# Substitutions at the interface between a minibinder and co-chaperone p23

A tryptophan in a short helix marked the modelled binding site on the target, co-chaperone protein p23 from Euphyllophyta. A strand led into this helix, and a strongly acidic loop followed it. Variants of an 88-residue minibinder were ranked against this site, each made from and compared with the running best. All structures and effects on binding were computed with a model, and none was measured.

Target sequence: MSRSPEVKWAQRIDKVYITVLLPDARDVKVNQEPDGTFTFSATAGAASNFYELKLELFDKVNKEESKINVGVRSIFCVIEKAEKQWWKKLIGGEGKTPHYVKVDWDKWVDEDDDGRPDVDLGGMDFSNFGDMGEPADKTEHAPGDEKIKEASSEDKKETD

Starting binder sequence: SKRLVLRANITDKKGNKMTGYLYKDKDGVTIEIYGKNVKSGNSGYYAIKLLRRMAERIYRSKFKEKSIDVEFEDGNLFMRFEFIRVPQ

Predicted starting complex, target first:
Amino acid sequence: MSRSPEVKWAQRIDKVYITVLLPDARDVKVNQEPDGTFTFSATAGAASNFYELKLELFDKVNKEESKINVGVRSIFCVIEKAEKQWWKKLIGGEGKTPHYVKVDWDKWVDEDDDGRPDVDLGGMDFSNFGDMGEPADKTEHAPGDEKIKEASSEDKKETD
Amino acid sequence: SKRLVLRANITDKKGNKMTGYLYKDKDGVTIEIYGKNVKSGNSGYYAIKLLRRMAERIYRSKFKEKSIDVEFEDGNLFMRFEFIRVPQ
């Protein structure tokens, strides 16, 4: 009967960002236990449907440092990890990630600087691209269209 | 019924070496990442992001995550992200 809202996450070495995608949520309750149990409940929508989550996070957290922001379109949580480490996934234990848990690519960072990895396209088979056209013509402008945004924004945040 | 589209060798600045595979089926794409002697479970997410962006350019489509499986143990990394095409 209850519904699970979509959740997206990102991390830093010391914290986890959890965003619950639920517009116009009412009666929002969020609780984070130190053992990693995260609970959320709210009512939303014209039919006043009840939404809830229980997430067993990958590892322990520091309950005192959790910060919650309830916005119009989502609920944004910042949770401090008990130990500085990179988590391989949001949900602890074995098995696949629940279908409603997604990666927040807009907040995702590499654990080092934003270096480009080397990519080898040796396995590409043009016959599999028959209907699409092969991006061989992309070599003339391939590096140009995404240069503008990624580096300048990142560098501006580096201040003391 | 999925077919291999692209194989990529990926080395990050920490020296993690990974192999990525991009597969296509009728409804979307699947990306798998394999790594040995990888330093943390976070290392493959950049490779997923990169291969997803390549798939979006190749197929001129946006993709939404359908399922996520990540295993990391003793430096051995396996990731499988399945994506479905967004009809918009």

In the starting complex, the tryptophan, target Trp105, was covered by Tyr45, Ile48 and Lys49 of binder helix 1 and Phe81 of binder strand 5. Binder strand 4 ran past target Lys88, Thr97 and Lys102, while strand 1 lay against the stretch beyond the acidic loop.

## Strand 4 and helix 1

Glu65Lys, in binder strand 4, underperformed the starting design in silico by a wide margin and was discarded. The glutamate had rested against target Lys102, bonded to it through its own backbone, and formed hydrogen bonds with Trp105 and the Val103 backbone. The candidate could not be placed reliably on the target. A positive charge beside Lys102 and the loss of a hydrogen-bond acceptor were plausible causes.

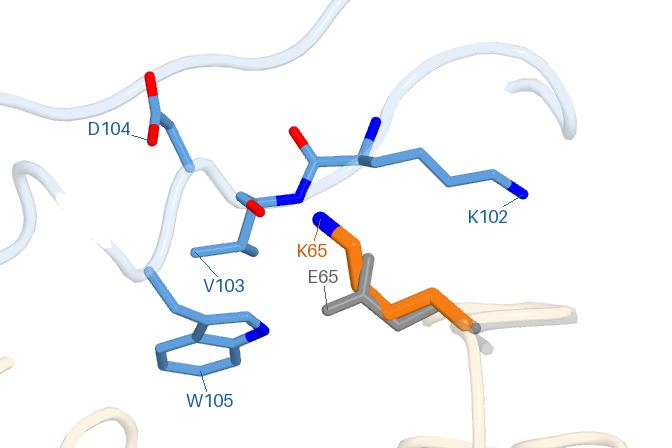
Glu65Lys laid onto the earlier pose, with the old side chain in gray, the new one in orange, and target Lys102, Val103, Asp104 and Trp105 in blue. The close-ups each come from a single predicted structure, whose polar contacts are dashed; the text counts only contacts that most of the models share.

Gly41Pro, at the start of helix 1, outperformed the starting design in silico and became the running best. Where glycine had only grazed target Lys88, proline packed against both Trp86 and Lys88. Binder Asn42 exchanged its hydrogen bond to target Gln11 for one to Trp108, and binder Tyr45 reached target Trp9, although binder Ser40 and Glu65 each lost a hydrogen bond. The ring probably supplied useful nonpolar surface and may have steadied the first helical turn, where proline is well tolerated.

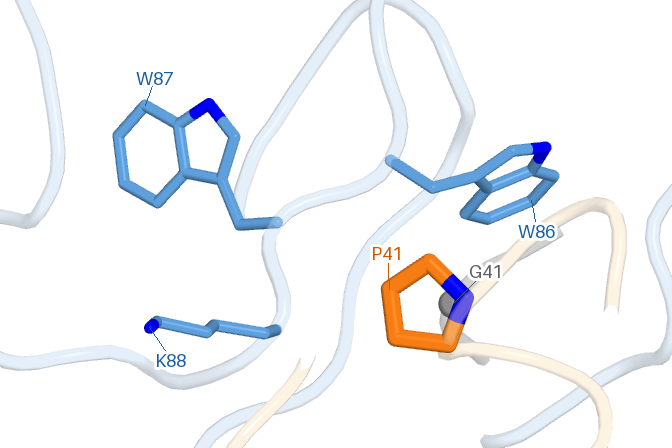
Gly41Pro beside target Trp86, Trp87 and Lys88.

The candidate Tyr46Arg+Ile68Ala outperformed the running best in silico and was carried forward. In helix 1, Tyr46 had lain on target Pro117, whereas arginine formed a salt bridge with Asp113 and a hydrogen bond to the Gly115 backbone. In strand 4, Ala68 kept neither the packing nor the backbone pairing of Ile68 with target Thr97, and the pose shifted. A cation suits the acidic loop, but neither substitution was tested alone.

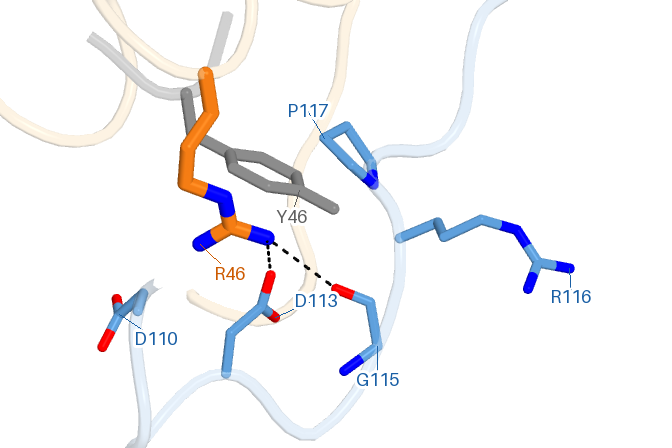
Tyr46Arg with target Asp110, Asp113, Gly115, Arg116 and Pro117.

Glu65Gln performed on a par with the running best in silico and was not retained. Glutamine gave up the hydrogen bond to target Trp105, kept the one to the Val103 backbone and added another to the Val101 backbone, while its own backbone bonded to Lys102. An amide can donate as well as accept hydrogen bonds, and the gains and losses apparently balanced.

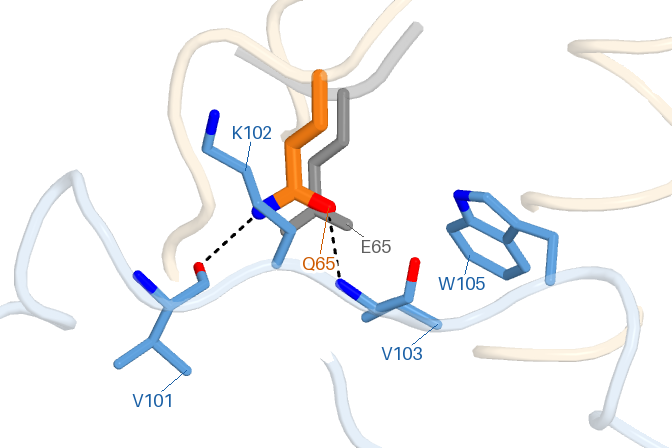
Glu65Gln with target Val101, Lys102, Val103 and Trp105.

## Strands 1 and 4 and the helix face

With Ala8Leu, in strand 1, performance in silico was essentially unchanged, so alanine stayed. It had made only glancing contact with target Val119, Asp120 and Leu121, and leucine reached Met124 in a shifted pose. Binder Lys13 gained contact with target Asp118, but binder Asn9 and Thr11 lost their backbone pairing with target Asp120 and Asp118, which may have cancelled any benefit.

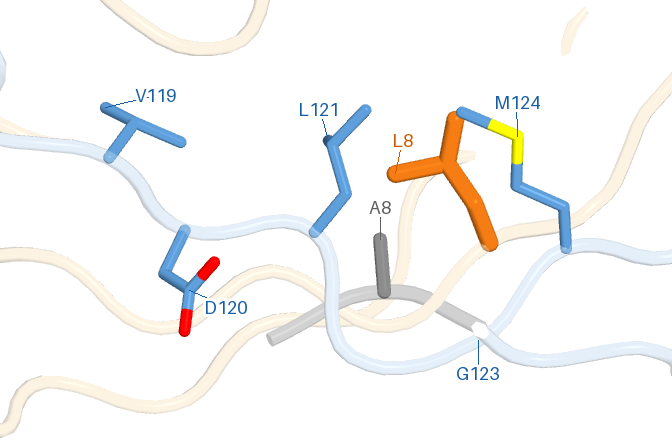
Ala8Leu near target Val119, Asp120, Leu121 and Met124.

Lys66Asp, in strand 4, roughly matched the running best in silico and was set aside. Both side chains merely brushed target Lys102, consistent with a peripheral position that tolerated either charge. A new salt bridge between binder Glu71 and target Lys88 brought no net advantage.

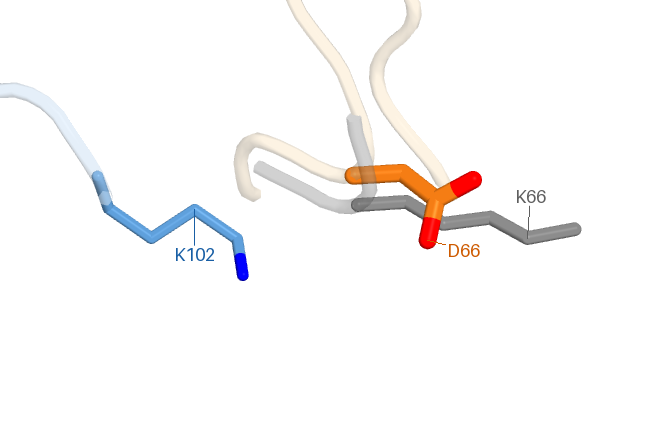
Lys66Asp beside target Lys102.

Leu6Ile+Glu65Lys greatly underperformed in silico and was dropped. Leu6, in strand 1, had contacted target Leu121, and Glu65 had hydrogen-bonded to target Val103 and Trp105. No dependable complex emerged from which to read new contacts. Because Glu65Lys had behaved similarly alone, it was the likelier cause, and the effect of Leu6Ile remained unknown.

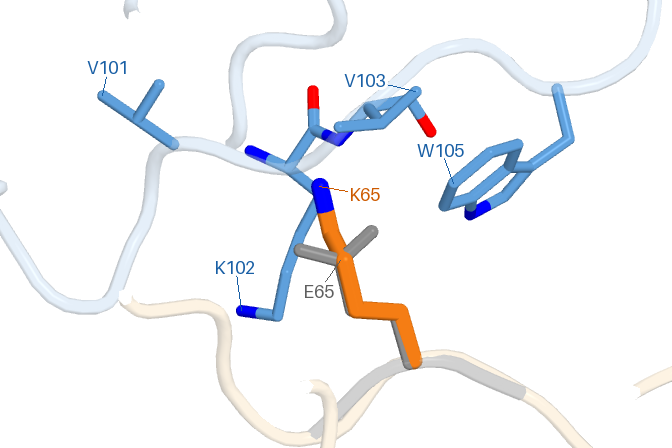
Glu65Lys laid onto the earlier pose, with target Val101, Lys102, Val103 and Trp105.

Thr11Tyr, in strand 1, outperformed the running best in silico and was adopted. Threonine had paired its backbone with that of target Asp118, while tyrosine only skimmed Asp120, Leu121 and Gly123. As the pose moved, binder Arg46 transferred its packing from target Asp113 to Asp110. These contacts did not readily explain the improvement.

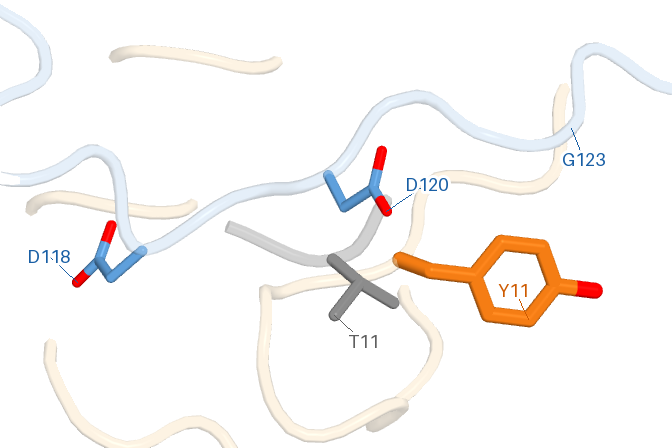
Thr11Tyr with target Asp118, Asp120 and Gly123.

Introduced together, Ile48Thr+Lys64Glu+Glu65Gln outperformed the running best in silico, and all three were kept. In helix 1, Thr48 lay against target Trp105 as isoleucine had. In strand 4, Lys64 by then had no stable partner, whereas Glu64 formed a salt bridge with target Lys102, despite sitting near the like charge of target Glu6. Gln65 again traded the bond to target Trp105 for bonds involving Val101 and Lys102. Since Glu65Gln alone had been neutral in an earlier background, the salt bridge was an attractive explanation, though no candidate isolated it.

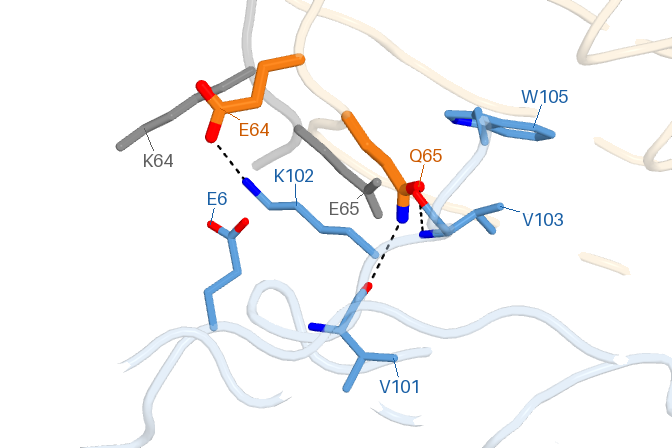
Lys64Glu and Glu65Gln with target Glu6, Val101, Lys102, Val103 and Trp105.

Ile10Met+Tyr11Thr+Gln65Glu underperformed in silico, leaving the running best in place. Ile10 had packed against target Pro117, and Tyr11, in the pose of the running best, had paired its backbone with target Asp118. Met10 instead met target Val119 and Leu121, and Thr11 paired with target Asp120, so strand 1 had slid along its partner, forming further backbone bonds to target Gly122, Asp125 and Ser127. Glu65 regained the bond to target Trp105 and lost that to Val101. More extensive strand pairing thus did not ensure better predicted binding.

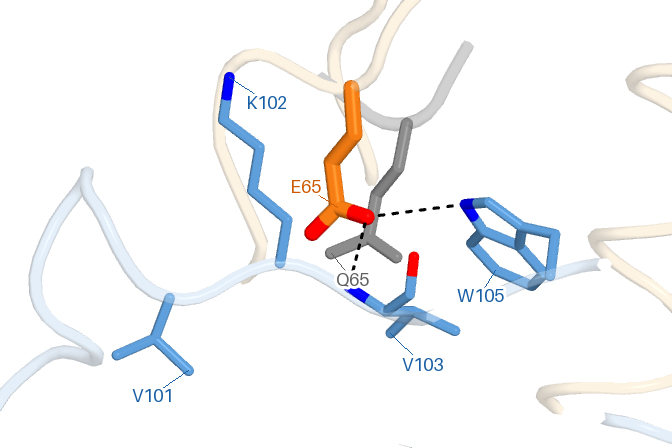
Gln65Glu with target Val101, Lys102, Val103 and Trp105.

Gln65Trp underperformed severely in silico and was rejected. Glutamine had bonded to the backbone of target Val101 and Val103, and with tryptophan no trustworthy arrangement of the complex was found. The indole was probably too bulky, and unable to reproduce those bonds. Taken with the lysine results, this suggested that position 65 needed a moderately sized side chain able to accept a hydrogen bond.

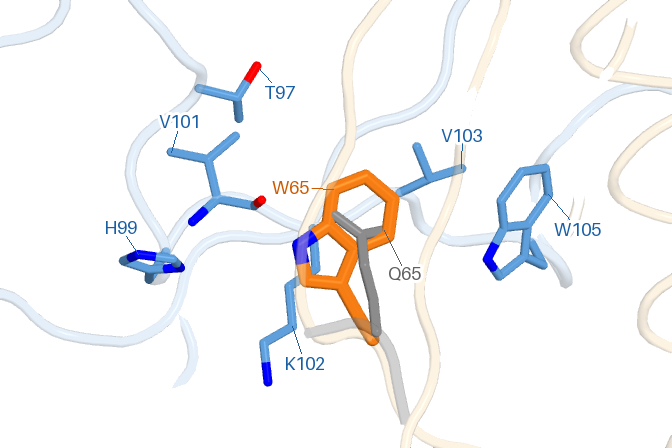
Gln65Trp laid onto the earlier pose, among target Thr97, His99, Val101, Lys102, Val103 and Trp105.

On its own, Ile10Met was about level with the running best in silico and was not taken further. The side chain again moved from target Pro117 to Val119 and Leu121, and binder Val5 and Arg7 paired their backbones with target Ser127 and Asp125. Either hydrophobic residue seemed able to find a suitable partner along this stretch.

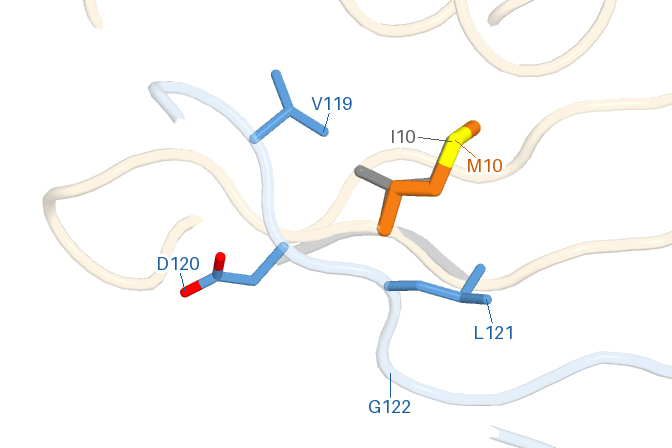
Ile10Met near target Val119, Asp120, Leu121 and Gly122, with the old binder laid onto the new pose.

The pair Tyr11Thr+Gln65Glu underperformed in silico and was not kept. Backbone pairing at binder position 11 moved from target Asp118 to Asp120, and Glu65 exchanged the bond to target Val101 for one to Trp105. These reversions therefore lowered performance without Ile10Met. The earlier single substitutions pointed toward the loss of Tyr11, although Glu65 might also have been less favorable now that binder Glu64 adjoined it.

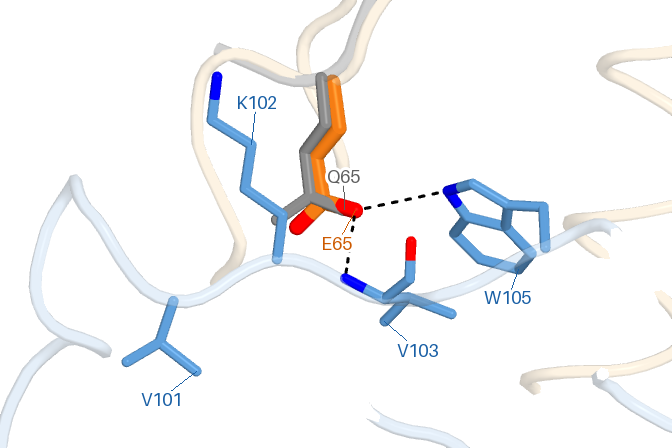
Gln65Glu beside target Val101, Lys102, Val103 and Trp105, with the old binder laid onto the new pose.

## Strand 1, its adjoining loop and the surface around target Trp105

Val5Glu made no appreciable difference in silico, and valine was retained. This strand 1 residue had been in marginal contact with target Asp125, and glutamate found no lasting partner in the shifted pose. The side chain appeared to contribute little to the interface.

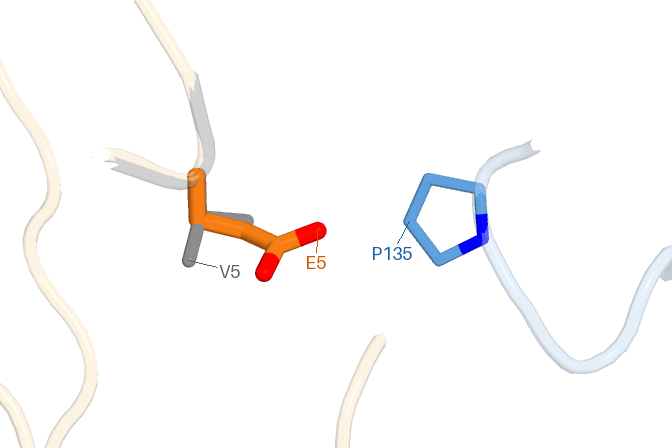
Val5Glu and target Pro135, with the old binder laid onto the new pose.

For Arg7Tyr, also in strand 1, the result in silico was comparable to the running best, which stood. Arginine had lightly touched target Gly123, whereas tyrosine leaned on Ser127. Contact with a small polar residue at the margin of the site presumably offered an aromatic ring little burial.

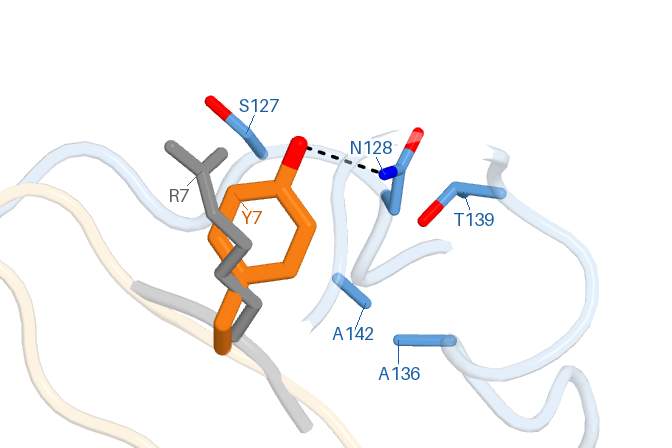
Arg7Tyr with target Ser127, Asn128, Ala136, Thr139 and Ala142, the old binder laid onto the new pose.

Lys13Arg, in the loop after strand 1, neither outperformed nor underperformed in silico and was left out. Lysine had rested on target Gly115. Arginine formed salt bridges with target Asp112 and Asp114, packed along Arg116 to Asp118 and paired its backbone with Asp118, while the pairing of binder Tyr11 moved to target Asp120. Repulsion from target Arg116, or the cost of desolvating charged groups, may have offset the new interactions.

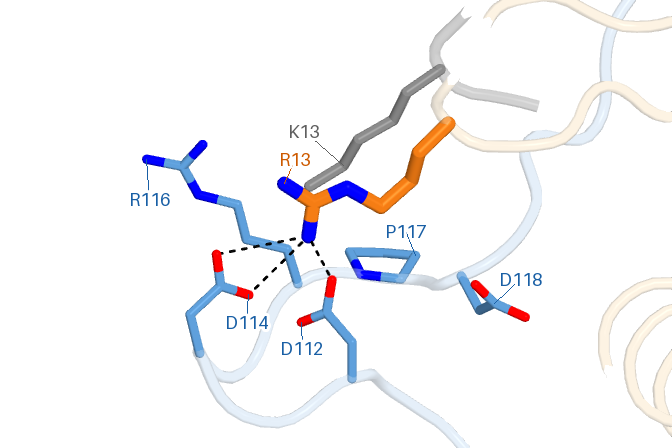
Lys13Arg among target Asp112, Asp114, Arg116, Pro117 and Asp118, with the old binder laid onto the new pose.

Asn9Val+Arg52Pro+Phe83Tyr underperformed by a large margin in silico and was discarded. Asn9, in strand 1, had paired its backbone with target Asp120, but Val9 only grazed Glu150 to Ser152, far along the target chain. Arg52 in helix 1 and Phe83 in strand 5 had both packed against target Trp105; Pro52 lost that contact and Tyr83 scarcely kept it. Binder Pro41 and Tyr45 also lost interactions with target Lys88. Proline within a helix, unlike proline at its start, interrupts backbone hydrogen bonding and was a reasonable suspect, but the three effects could not be separated.

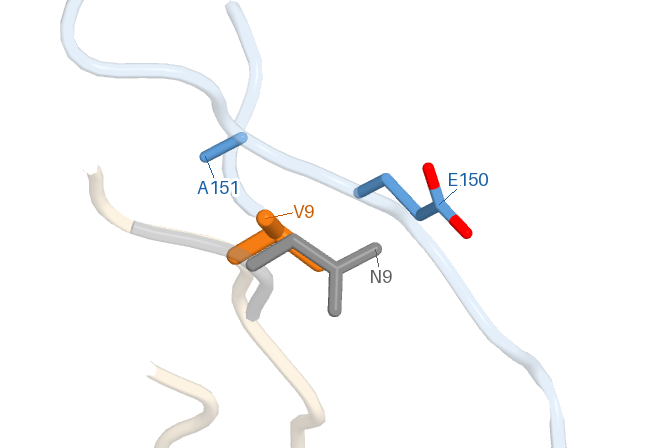
Asn9Val near target Glu150 and Ala151, with the old binder laid onto the new pose.

## The interface as a whole

The best design overall carried Thr11Tyr+Gly41Pro+Tyr46Arg+Ile48Thr+Lys64Glu+Glu65Gln+Ile68Ala. It far outperformed the starting design in silico, and its interface was predicted with confidence.

Final binder sequence: SKRLVLRANIYDKKGNKMTGYLYKDKDGVTIEIYGKNVKSPNSGYRATKLLRRMAERIYRSKFEQKSADVEFEDGNLFMRFEFIRVPQ

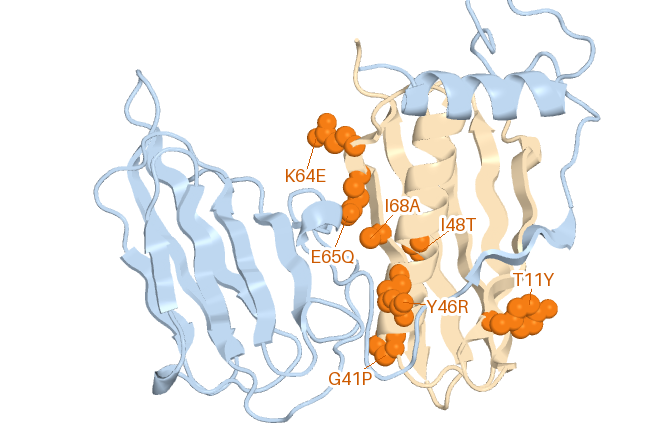
The final complex, with the target in pale blue, the binder in pale orange and the side chains that differ from the start as orange spheres.

The predictions favored a helix that covered the target's tryptophans and presented positive charge to its acidic loop. Binder Pro41, beneficial as a single substitution, sat on target Trp86 and Lys88. Binder Tyr45, never varied, placed an aromatic ring among target Trp9, Lys88, Val103, Trp105 and Trp108, while binder Thr48, Lys49, Arg52, Phe81 and Phe83 surrounded Trp105. Salt bridges joined binder Arg46 to target Asp112, binder Lys49 and Arg53 to target Asp110, and binder Lys39 to target Asp114.

On strand 4, the predictions favored glutamine or glutamate at position 65 for hydrogen bonding around target Val103, with the best combination placing Gln65 beside an acidic residue 64 that faced target Lys102. On strand 1, they preferred tyrosine to threonine at position 11 and accepted isoleucine or methionine at position 10, with the backbone paired along target Asp118 to Asp120. The substitutions tried at binder positions 5, 7, 8, 13 and 66 offered no advantage, even when they added contacts. The predictions argued most strongly against lysine or tryptophan at position 65, and against a combination that put proline inside helix 1 and loosened the packing around target Trp105.